# Fitting a minibinder to a NUDIX domain-containing protein

How can a small protein cover greasy side chains while also satisfying the charges beside them? That was the problem posed by this site on a NUDIX domain-containing protein, where aromatic and aliphatic residues lay among acidic and basic ones.

The target sequence: MIHLATGLAIRDGRVLLVASHYPNHAQPLWNLPGGRQQPGELLAETVVREFLEETGLCVGAGDVAYVSESYDGAEHFLNVTFLVALRQAQDDNPERPARSAALSERSESKGQGDVGRSDRGDHVVEVEWVAIEEIAQRIVVAVVREPLIAYLHDALPRRYAGYHEAGVRIEWPADSQ

The starting 63-residue minibinder: MAVTLANPAGEIFVIDEDGLDVYVDDEYFVEHDARFFERRGYDAEIEYDEERDKAYIRVTPKQ

Predicted structure:
């Protein structure tokens, strides 16, 4: 079983997303900040750590926004998405979130430079406040996108989503080749 | 040519005919990540990169 924690920062109809660059793929791929729970962490600690690593922003974990879960064969993935609040945005004006110092990329040349090689956690290249209306086009992984959209739904937010057949399926934006 | 895979954590892997080496930030997950590729019909060998002092998964197509 894999436990995931993701952070949902909402401001003025926008959500903070991160984009990662993957070898062999021309376009960056957008997700919520977050990642896998490490041994010994609480999920609230996971989201704070991952958010700082990926965005350079310090956040506090607030209430749970939603829970989502999926299976990939026998592997169970459980995600908890927290509402997060920016705690130190004075140098990184919230309107222009800065990339972290780690952004300098420790870009590994080595593992990255080998044919098709990548280090997943080191590929965050952009941080952007994305309008809620654009999320469906930005996030291509359905089990990441759909719970988020369902939570952000106007008058009837959904706080739970579950999938028996979680996906290797990627939905590219319309007209994308 | 290339195949794009995603896992439920939203991580993405683009695998062409030459394969892909996947470096994991935490070796705690390396066996889990190897199984992800094996379930999709790839060879997934756990290797060690001496220069980086890191484990990685060498993913290669069987076809």
């Amino acid at each position: 079983m894999i436990h995931l924690a993701t952070g949902l920062a909402i401001r003025d109809g926008r959500v903070l997303l991160v984009a990662s660059h993957y070898p062999n793929h021309a376009q960056p791929l957008w997700n919520l900040p977050g990642g896998r729970q490490q041994p010994g962490e609480l999920l609230a600690e996971t989201v704070v750590r991952e958010f700082l690593e990926e965005t350079g922003l310090c956040v506090g974990a607030g209430d749970v926004a939603y829970v989502s879960e999926s299976y990939d064969g026998a592997e169970h993935f459980l995600n908890v998405t927290f509402l997060v609040a920016l705690r130190q945005a004075q140098d990184d004006n919230p309107e222009r979130p800065a990339r972290s110092a780690a952004l300098s990329e420790r870009s590994e040349s080595k593992g990255q430079g080998d044919v098709g090689r990548s280090d997943r956690g080191d590929h965050v290249v952009e941080v952007e406040w994305v309008a809620i209306e654009e999320i469906a086009q930005r996030i291509v992984v359905a089990v990441v996108r759909e719970p988020l959209i369902a939570y952000l739904h106007d008058a009837l937010p959904r706080r739970y989503a579950g999938y028996h057949e979680a996906g290797v399926r990627i939905e590219w934006p319309a007209d994308s080749q | 040519m290339a195949v794009t895979l995603a896992n439920p954590a939203g991580e993405i892997f683009v695998i062409d005919e030459d394969g892909l080496d996947v470096y994991v930030d935490d070796e705690y997950f390396v066996e889990h990540d190897a199984r992800f590729f094996e379930r999709r019909g790839y060879d997934a060998e756990i290797e060690y990169d001496e220069e980086r002092d890191k484990a990685y998964i060498r993913v290669t197509p069987k076809q």

Every structure and binding outcome here came from prediction, and none was measured.

At the start, the binder's first two strands and their connecting loop lay against target residues including Tyr22, Phe77 and Ile170. Its helix formed salt bridges with the target's Arg36, Asp72 and Glu75. A script chose the mutations, applying each set to the best design so far, the working design.

## Variant 1

Changing valine 24 to tryptophan, aspartate 33 to tyrosine and arginine 35 to histidine gave a large predicted loss. The binder could not be placed reliably. Its Val24 had made no steady contact, but helix residues Asp33 and Arg35 had paired with the target's Arg36 and Glu75. Removing those charges was a plausible cause, though no mutation was tested alone.

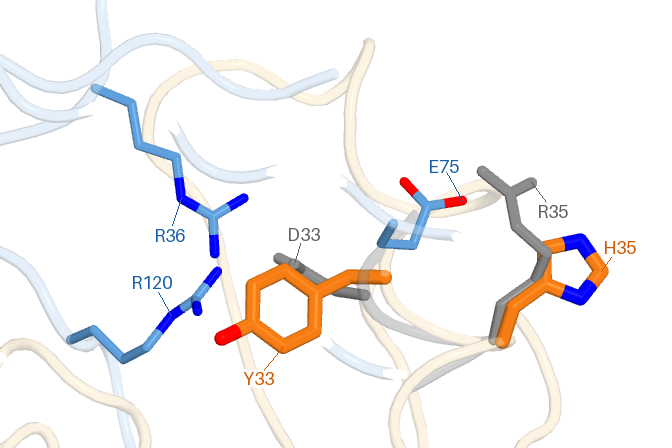
Aspartate 33 to tyrosine and arginine 35 to histidine, overlaid on the earlier pose, with old side chains gray, new ones orange, and target Arg36, Glu75 and Arg120 blue. Each close-up shows one of several predicted models, with close polar atoms joined by dashes; the text goes by what most predictions agree on, which may be fewer bonds.

## Variant 2

With alanine 9 to tryptophan, predicted affinity fell. The small loop alanine had rested on the target's Leu4, and the variant had no dependable pose. Perhaps the bulky indole was hard to accommodate in this particular sequence.

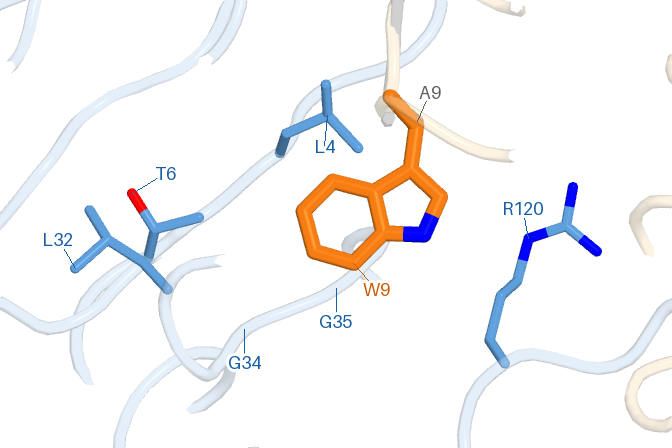
Alanine 9 to tryptophan, with target Leu4, Thr6 and Leu32.

## Variant 3

Alanine 6 to asparagine, glutamate 11 to tyrosine and valine 22 to tyrosine made predicted binding far weaker. No convincing complex emerged. The binder's Ala6 had touched target Val141 and Ile170, its Glu11 had paired with target Arg36 and Arg120, and its Val22 had lacked a steady partner. Adding polarity at a greasy contact or removing the salt bridges could each have hurt.

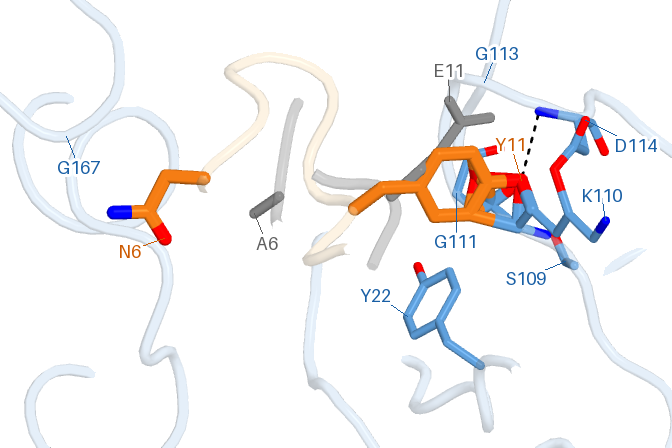
Glutamate 11 to tyrosine and alanine 6 to asparagine, with target Tyr22, Lys110 and Gly167.

## Variant 4

Arginine 40 to histidine produced a large predicted gain. This helix arginine had formed a salt bridge with the target's Asp72. Histidine hydrogen-bonded to that aspartate instead and packed against both it and target Val168. Elsewhere, binder Ala9 reached target Phe77, and the third strand gained contacts.

The compact ring probably suited a spot where polar and nonpolar surfaces met. This variant became the working design.

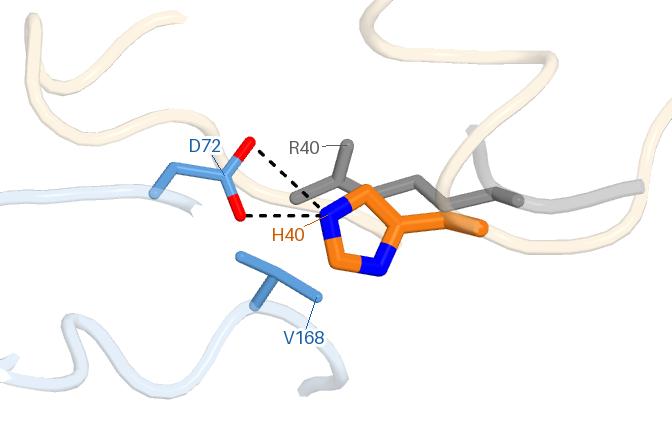
Arginine 40 to histidine, with target Asp72 and Val168.

## Variant 5

Threonine 4 to lysine was inferior by the score. This first-strand position kept its backbone hydrogen bond to the target's Ile170 and gained packing on His25, but lost its hydrogen bond to Trp172. Binder Ala9 also left target Phe77. In this background, the losses apparently outweighed the new packing.

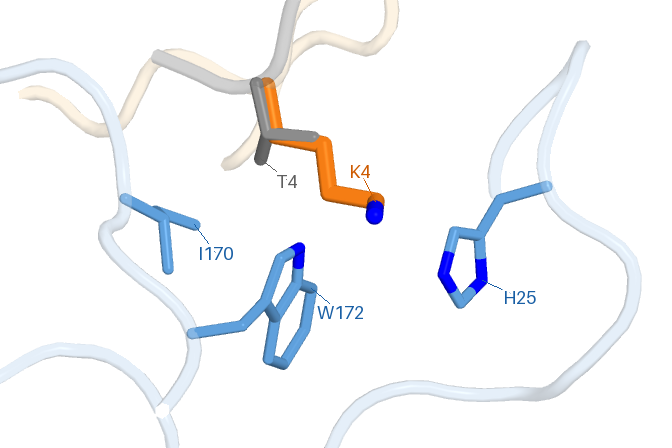
Threonine 4 to lysine, with target His25, Ile170 and Trp172.

## Variant 6

With valine 3 to threonine, alanine 9 to tryptophan and isoleucine 12 to leucine, predicted affinity decreased. The binder shifted. Its Trp9 lay against target Arg36 and Phe77, while its Leu12 exchanged target Val141 for His25. The first strand loosened its contacts with the target's Arg169, Trp172 and Val141, which may have cost more than the loop gained.

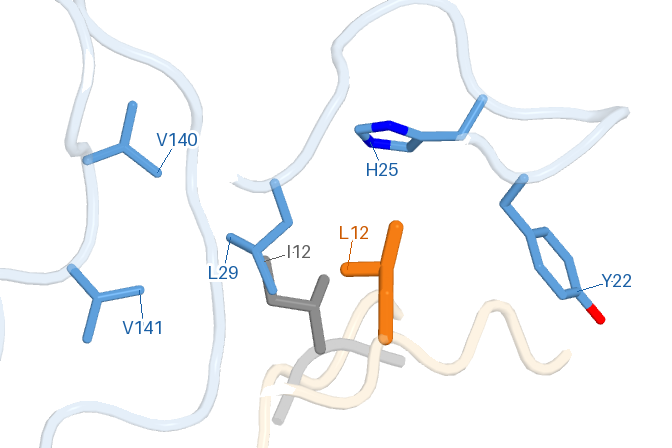
Isoleucine 12 to leucine, with target Tyr22, His25, Leu29 and Val141.

## Variant 7

Proline 8 to methionine sharply decreased predicted affinity, leaving the binder's placement uncertain. Proline had nestled against the target's Asp72, Phe77 and Ala166. Its ring restricts the backbone, so a long, flexible replacement may have disturbed both the loop's shape and its fit.

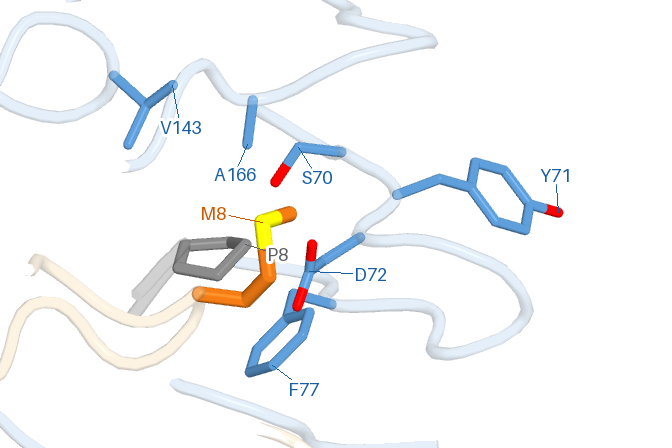
Proline 8 to methionine, overlaid on the earlier pose, with target Asp72, Phe77 and Ala166.

## Variant 8

Together, threonine 4 to lysine, isoleucine 12 to leucine and lysine 54 to glutamate made predicted binding stronger. Binder Lys4 now hydrogen-bonded to target His25. Binder Leu12 made a backbone hydrogen bond to the target's Tyr22 and lay against Tyr22, His25 and Trp172. Binder Glu54 sat near target Asp119, a seemingly unfavorable pairing.

The first two mutations had each appeared in a losing variant. They may have complemented each other around the target's His25, but their contributions were not separated. All three mutations entered the working design.

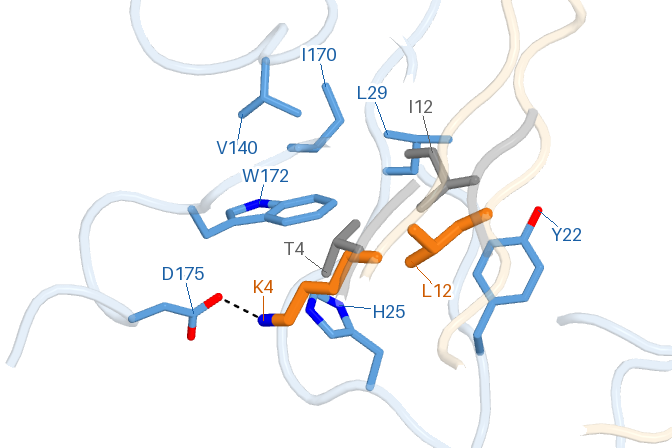
Threonine 4 to lysine and isoleucine 12 to leucine, with target Tyr22, His25 and Trp172.

## Variant 9

Lysine 4 to isoleucine, leucine 12 to phenylalanine and histidine 32 to serine brought a large predicted loss. The new strand residues found hydrophobic contacts, including target Leu29, but the hydrogen bonds to target His25 and Tyr22 disappeared. On the helix, serine only grazed target Ile2, where histidine had packed. Extra greasy contact apparently could not make up the difference.

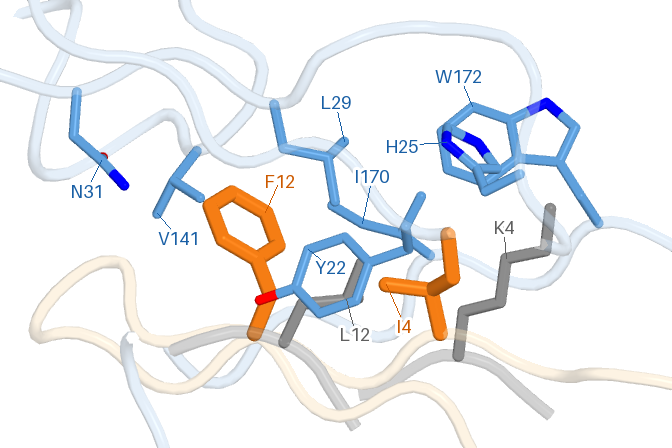
Lysine 4 to isoleucine and leucine 12 to phenylalanine, with target Tyr22, His25 and Leu29.

## Variant 10

The variant combining lysine 4 to methionine, proline 8 to leucine and arginine 52 to tyrosine was far inferior by the score. It had no trustworthy pose. The mutations removed a hydrogen-bond donor for target His25, the rigid residue against Phe77 and a charged partner for Asp119. Variant 7 made the proline a reasonable suspect, without clearing the others.

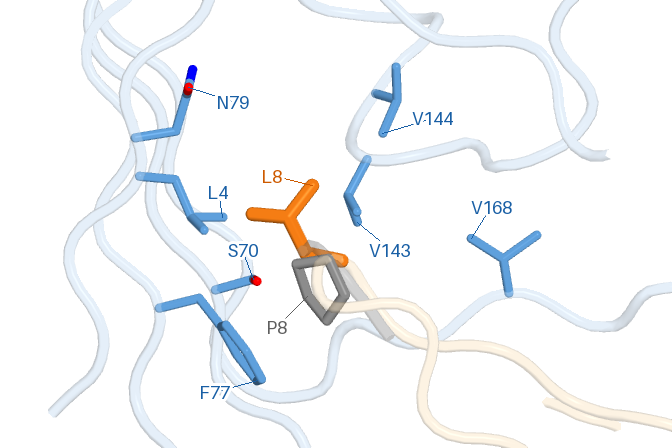
Proline 8 to leucine, with target Phe77, Val143 and Val168.

## Variant 11

With valine 3 to threonine, alanine 9 to tryptophan and phenylalanine 13 to tyrosine, predicted affinity rose. Where alanine had only brushed the target, Trp9 packed against its Arg36 and Phe77. An indole offers a broad face to both guanidinium and aromatic groups, which may have helped. Binder Thr3 and Tyr13 made little or no contact, while binder Glu11 traded its salt bridge with target Arg36 for a hydrogen bond to Tyr22.

All three mutations were carried forward. Tryptophan had featured in earlier losses, so any benefit from it seemed to depend on the surrounding sequence.

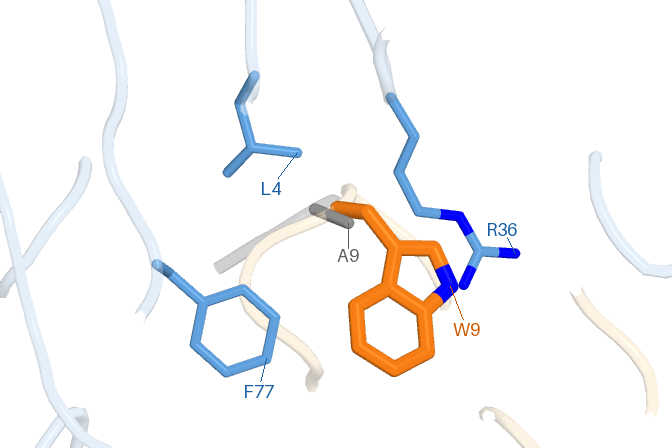
Alanine 9 to tryptophan, with target Leu4, Arg36 and Phe77.

## Variant 12

Proline 8 to methionine, tried on the new working design, made predicted binding much weaker. Proline had still rested on the target's Phe77, and again no reliable complex was found without it. The repeat strengthened the inference that this loop needed proline's shape or rigidity.

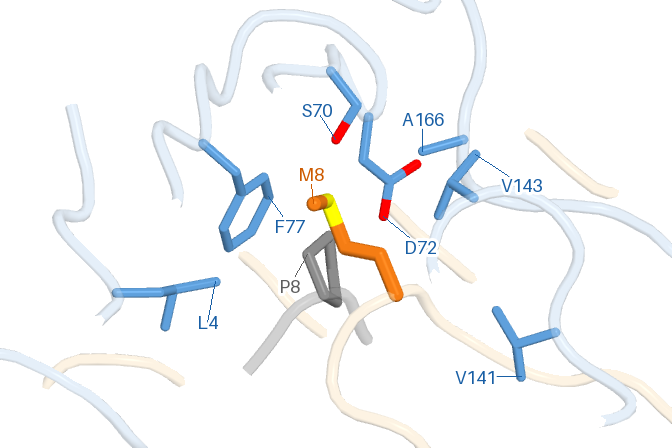
Proline 8 to methionine, with target Phe77, Val143 and Ala166.

## Variant 13

After glutamate 11 to phenylalanine, phenylalanine 29 to alanine and aspartate 33 to proline, predicted affinity fell steeply. The binding mode was unresolved. Binder Glu11 had hydrogen-bonded to target Tyr22, while binder Phe29 and Asp33 had held target Arg36 through packing and charge. Besides the loss of these side chains, proline may have distorted the helix.

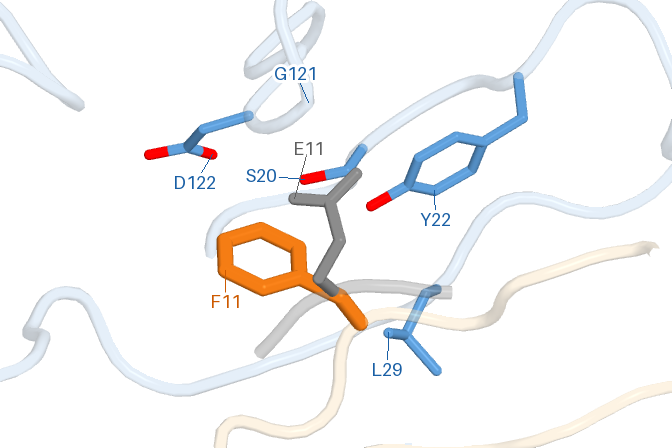
Glutamate 11 to phenylalanine, overlaid on the earlier pose, with target Tyr22 and Leu29.

## Variant 14

Leucine 12 to tyrosine gave a large predicted loss, with no credible placement. Leucine had fitted among the target's Tyr22, His25, Leu29 and Trp172. A longer, flat side chain ending in a hydroxyl probably suited that space poorly, consistent with the loss when phenylalanine was among the mutations in variant 9.

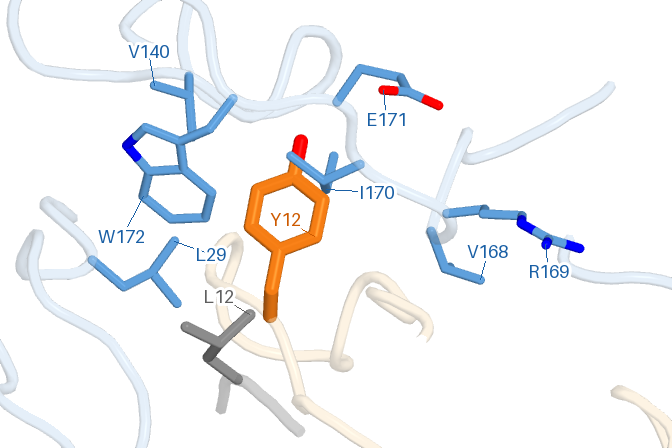
Leucine 12 to tyrosine, overlaid on the earlier pose, with target Leu29, Ile170 and Trp172.

## Variant 15

Aspartate 26 to tyrosine decreased predicted affinity. The loop aspartate had hydrogen-bonded to the target's Gln38, whereas tyrosine lay against Gln38 and Pro39. The polar bond may have been worth more than the packing. However, new salt bridges to target Lys110 also appeared elsewhere, so the contacts did not fully explain the result.

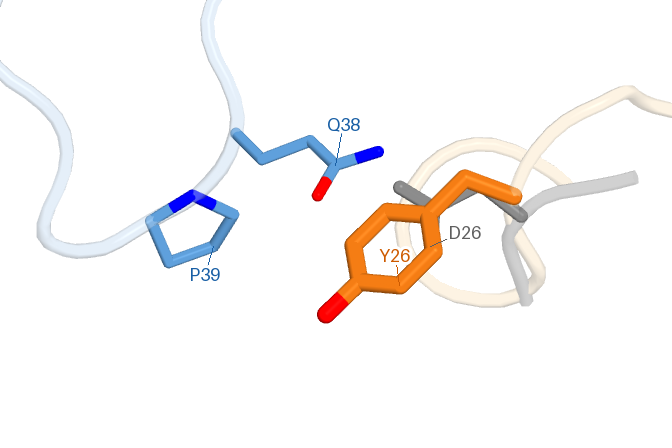
Aspartate 26 to tyrosine, with target Gln38 and Pro39.

## Variant 16

Histidine 32 to glutamate, glutamate 45 to threonine and arginine 52 to glutamate yielded a design far inferior by the score. Binder Glu32 kept contact with target Ile2 and gained a salt bridge to Arg36, but no longer reached Phe77, and the binder moved. Positions 45 and 52 had no steady partners before or after. That pointed tentatively to the lost histidine ring.

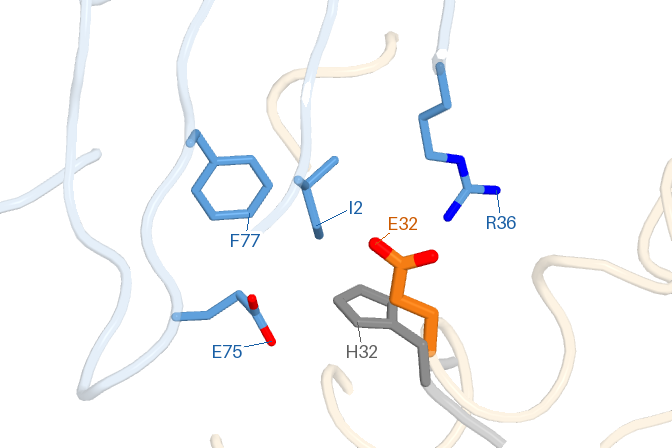
Histidine 32 to glutamate, with target Ile2, Arg36 and Phe77.

## Variant 17

With glutamate 11 to aspartate, arginine 39 to methionine and glutamate 54 to arginine, predicted binding was far weaker, and the pose was uncertain. The shorter aspartate may have failed to reach target Tyr22. Methionine could not reproduce the helix arginine's salt bridge and hydrogen bond to target Asp72. Binder Glu54 had made no lasting contact in the working design.

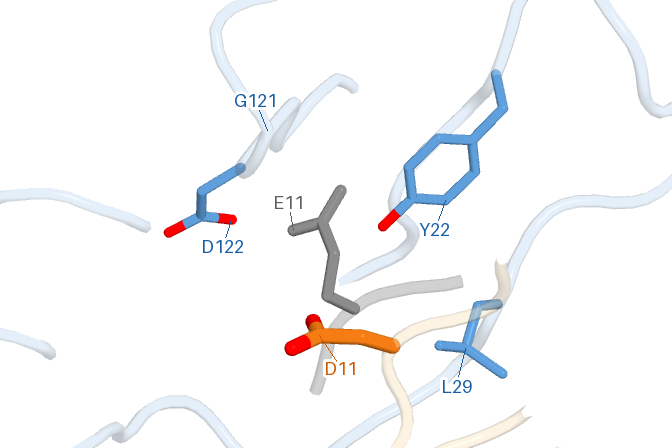
Glutamate 11 to aspartate, overlaid on the earlier pose, with target Tyr22 and Leu29.

## Variant 18

Leucine 12 to proline, leucine 20 to proline and arginine 39 to valine caused a large predicted loss, without a well-defined complex. Binder Leu12 had made a backbone hydrogen bond to target Tyr22, while binder Leu20 had only skimmed target Asn24. Proline lacks an amide hydrogen and could have disrupted either strand. Valine also removed a charged partner for target Asp72.

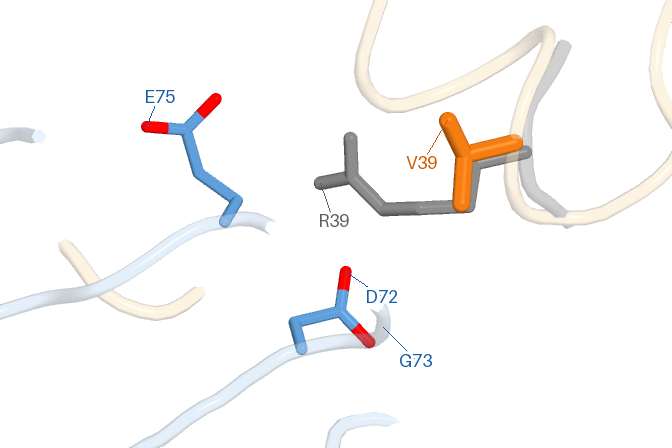
Arginine 39 to valine, overlaid on the earlier pose, with target Asp72, Gly73 and Glu75.

## What the predictions favored

The best design was variant 11, far superior to the start by the score. It carried Thr3, Lys4, Trp9, Leu12, Tyr13, His40 and Glu54.

Its sequence: MATKLANPWGELYVIDEDGLDVYVDDEYFVEHDARFFERHGYDAEIEYDEERDEAYIRVTPKQ

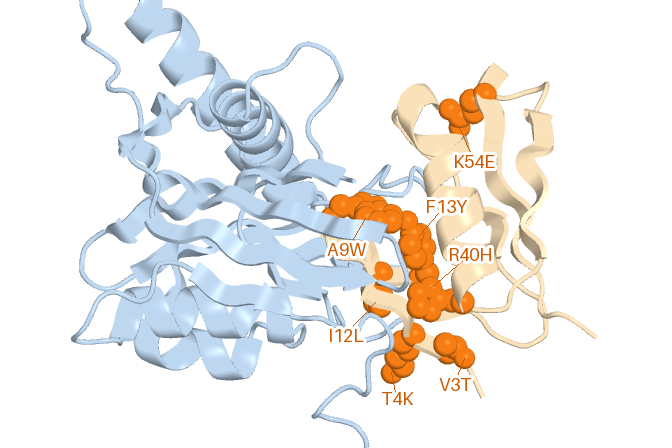
The final complex, with the target pale blue, the binder pale orange, and side chains that differ from the start as orange spheres.

Along the binder's strands, the predictions favored backbone hydrogen bonds from positions 4, 6 and 12 to the target's Ile170, Val168 and Tyr22. An aliphatic side chain suited position 12, and glutamate at 11 reached target Tyr22. In the loop, they favored proline at 8 against target Phe77. Lysine at 4 and tryptophan at 9 were favored only in combinations, since each lost when tried alone.

On the helix, histidine at 40 gave the only gain isolated to one mutation, meeting both Asp72 and Val168 of the target. The favored design also kept its Arg39 beside target Asp72, its His32 against target Ile2 and Phe77, and its Phe29 and Asp33 around target Arg36.

The predictions disfavored replacing binder Pro8, putting an aromatic ring at 12 or exchanging the hydrogen-bonding aspartate at 26 for tyrosine. Less directly, combined mutations argued against stripping the helix's charges or putting proline into a strand or helix. Overall, they favored a rigid loop, closely fitted hydrophobic side chains and polar partners for the target's Arg36 and Asp72.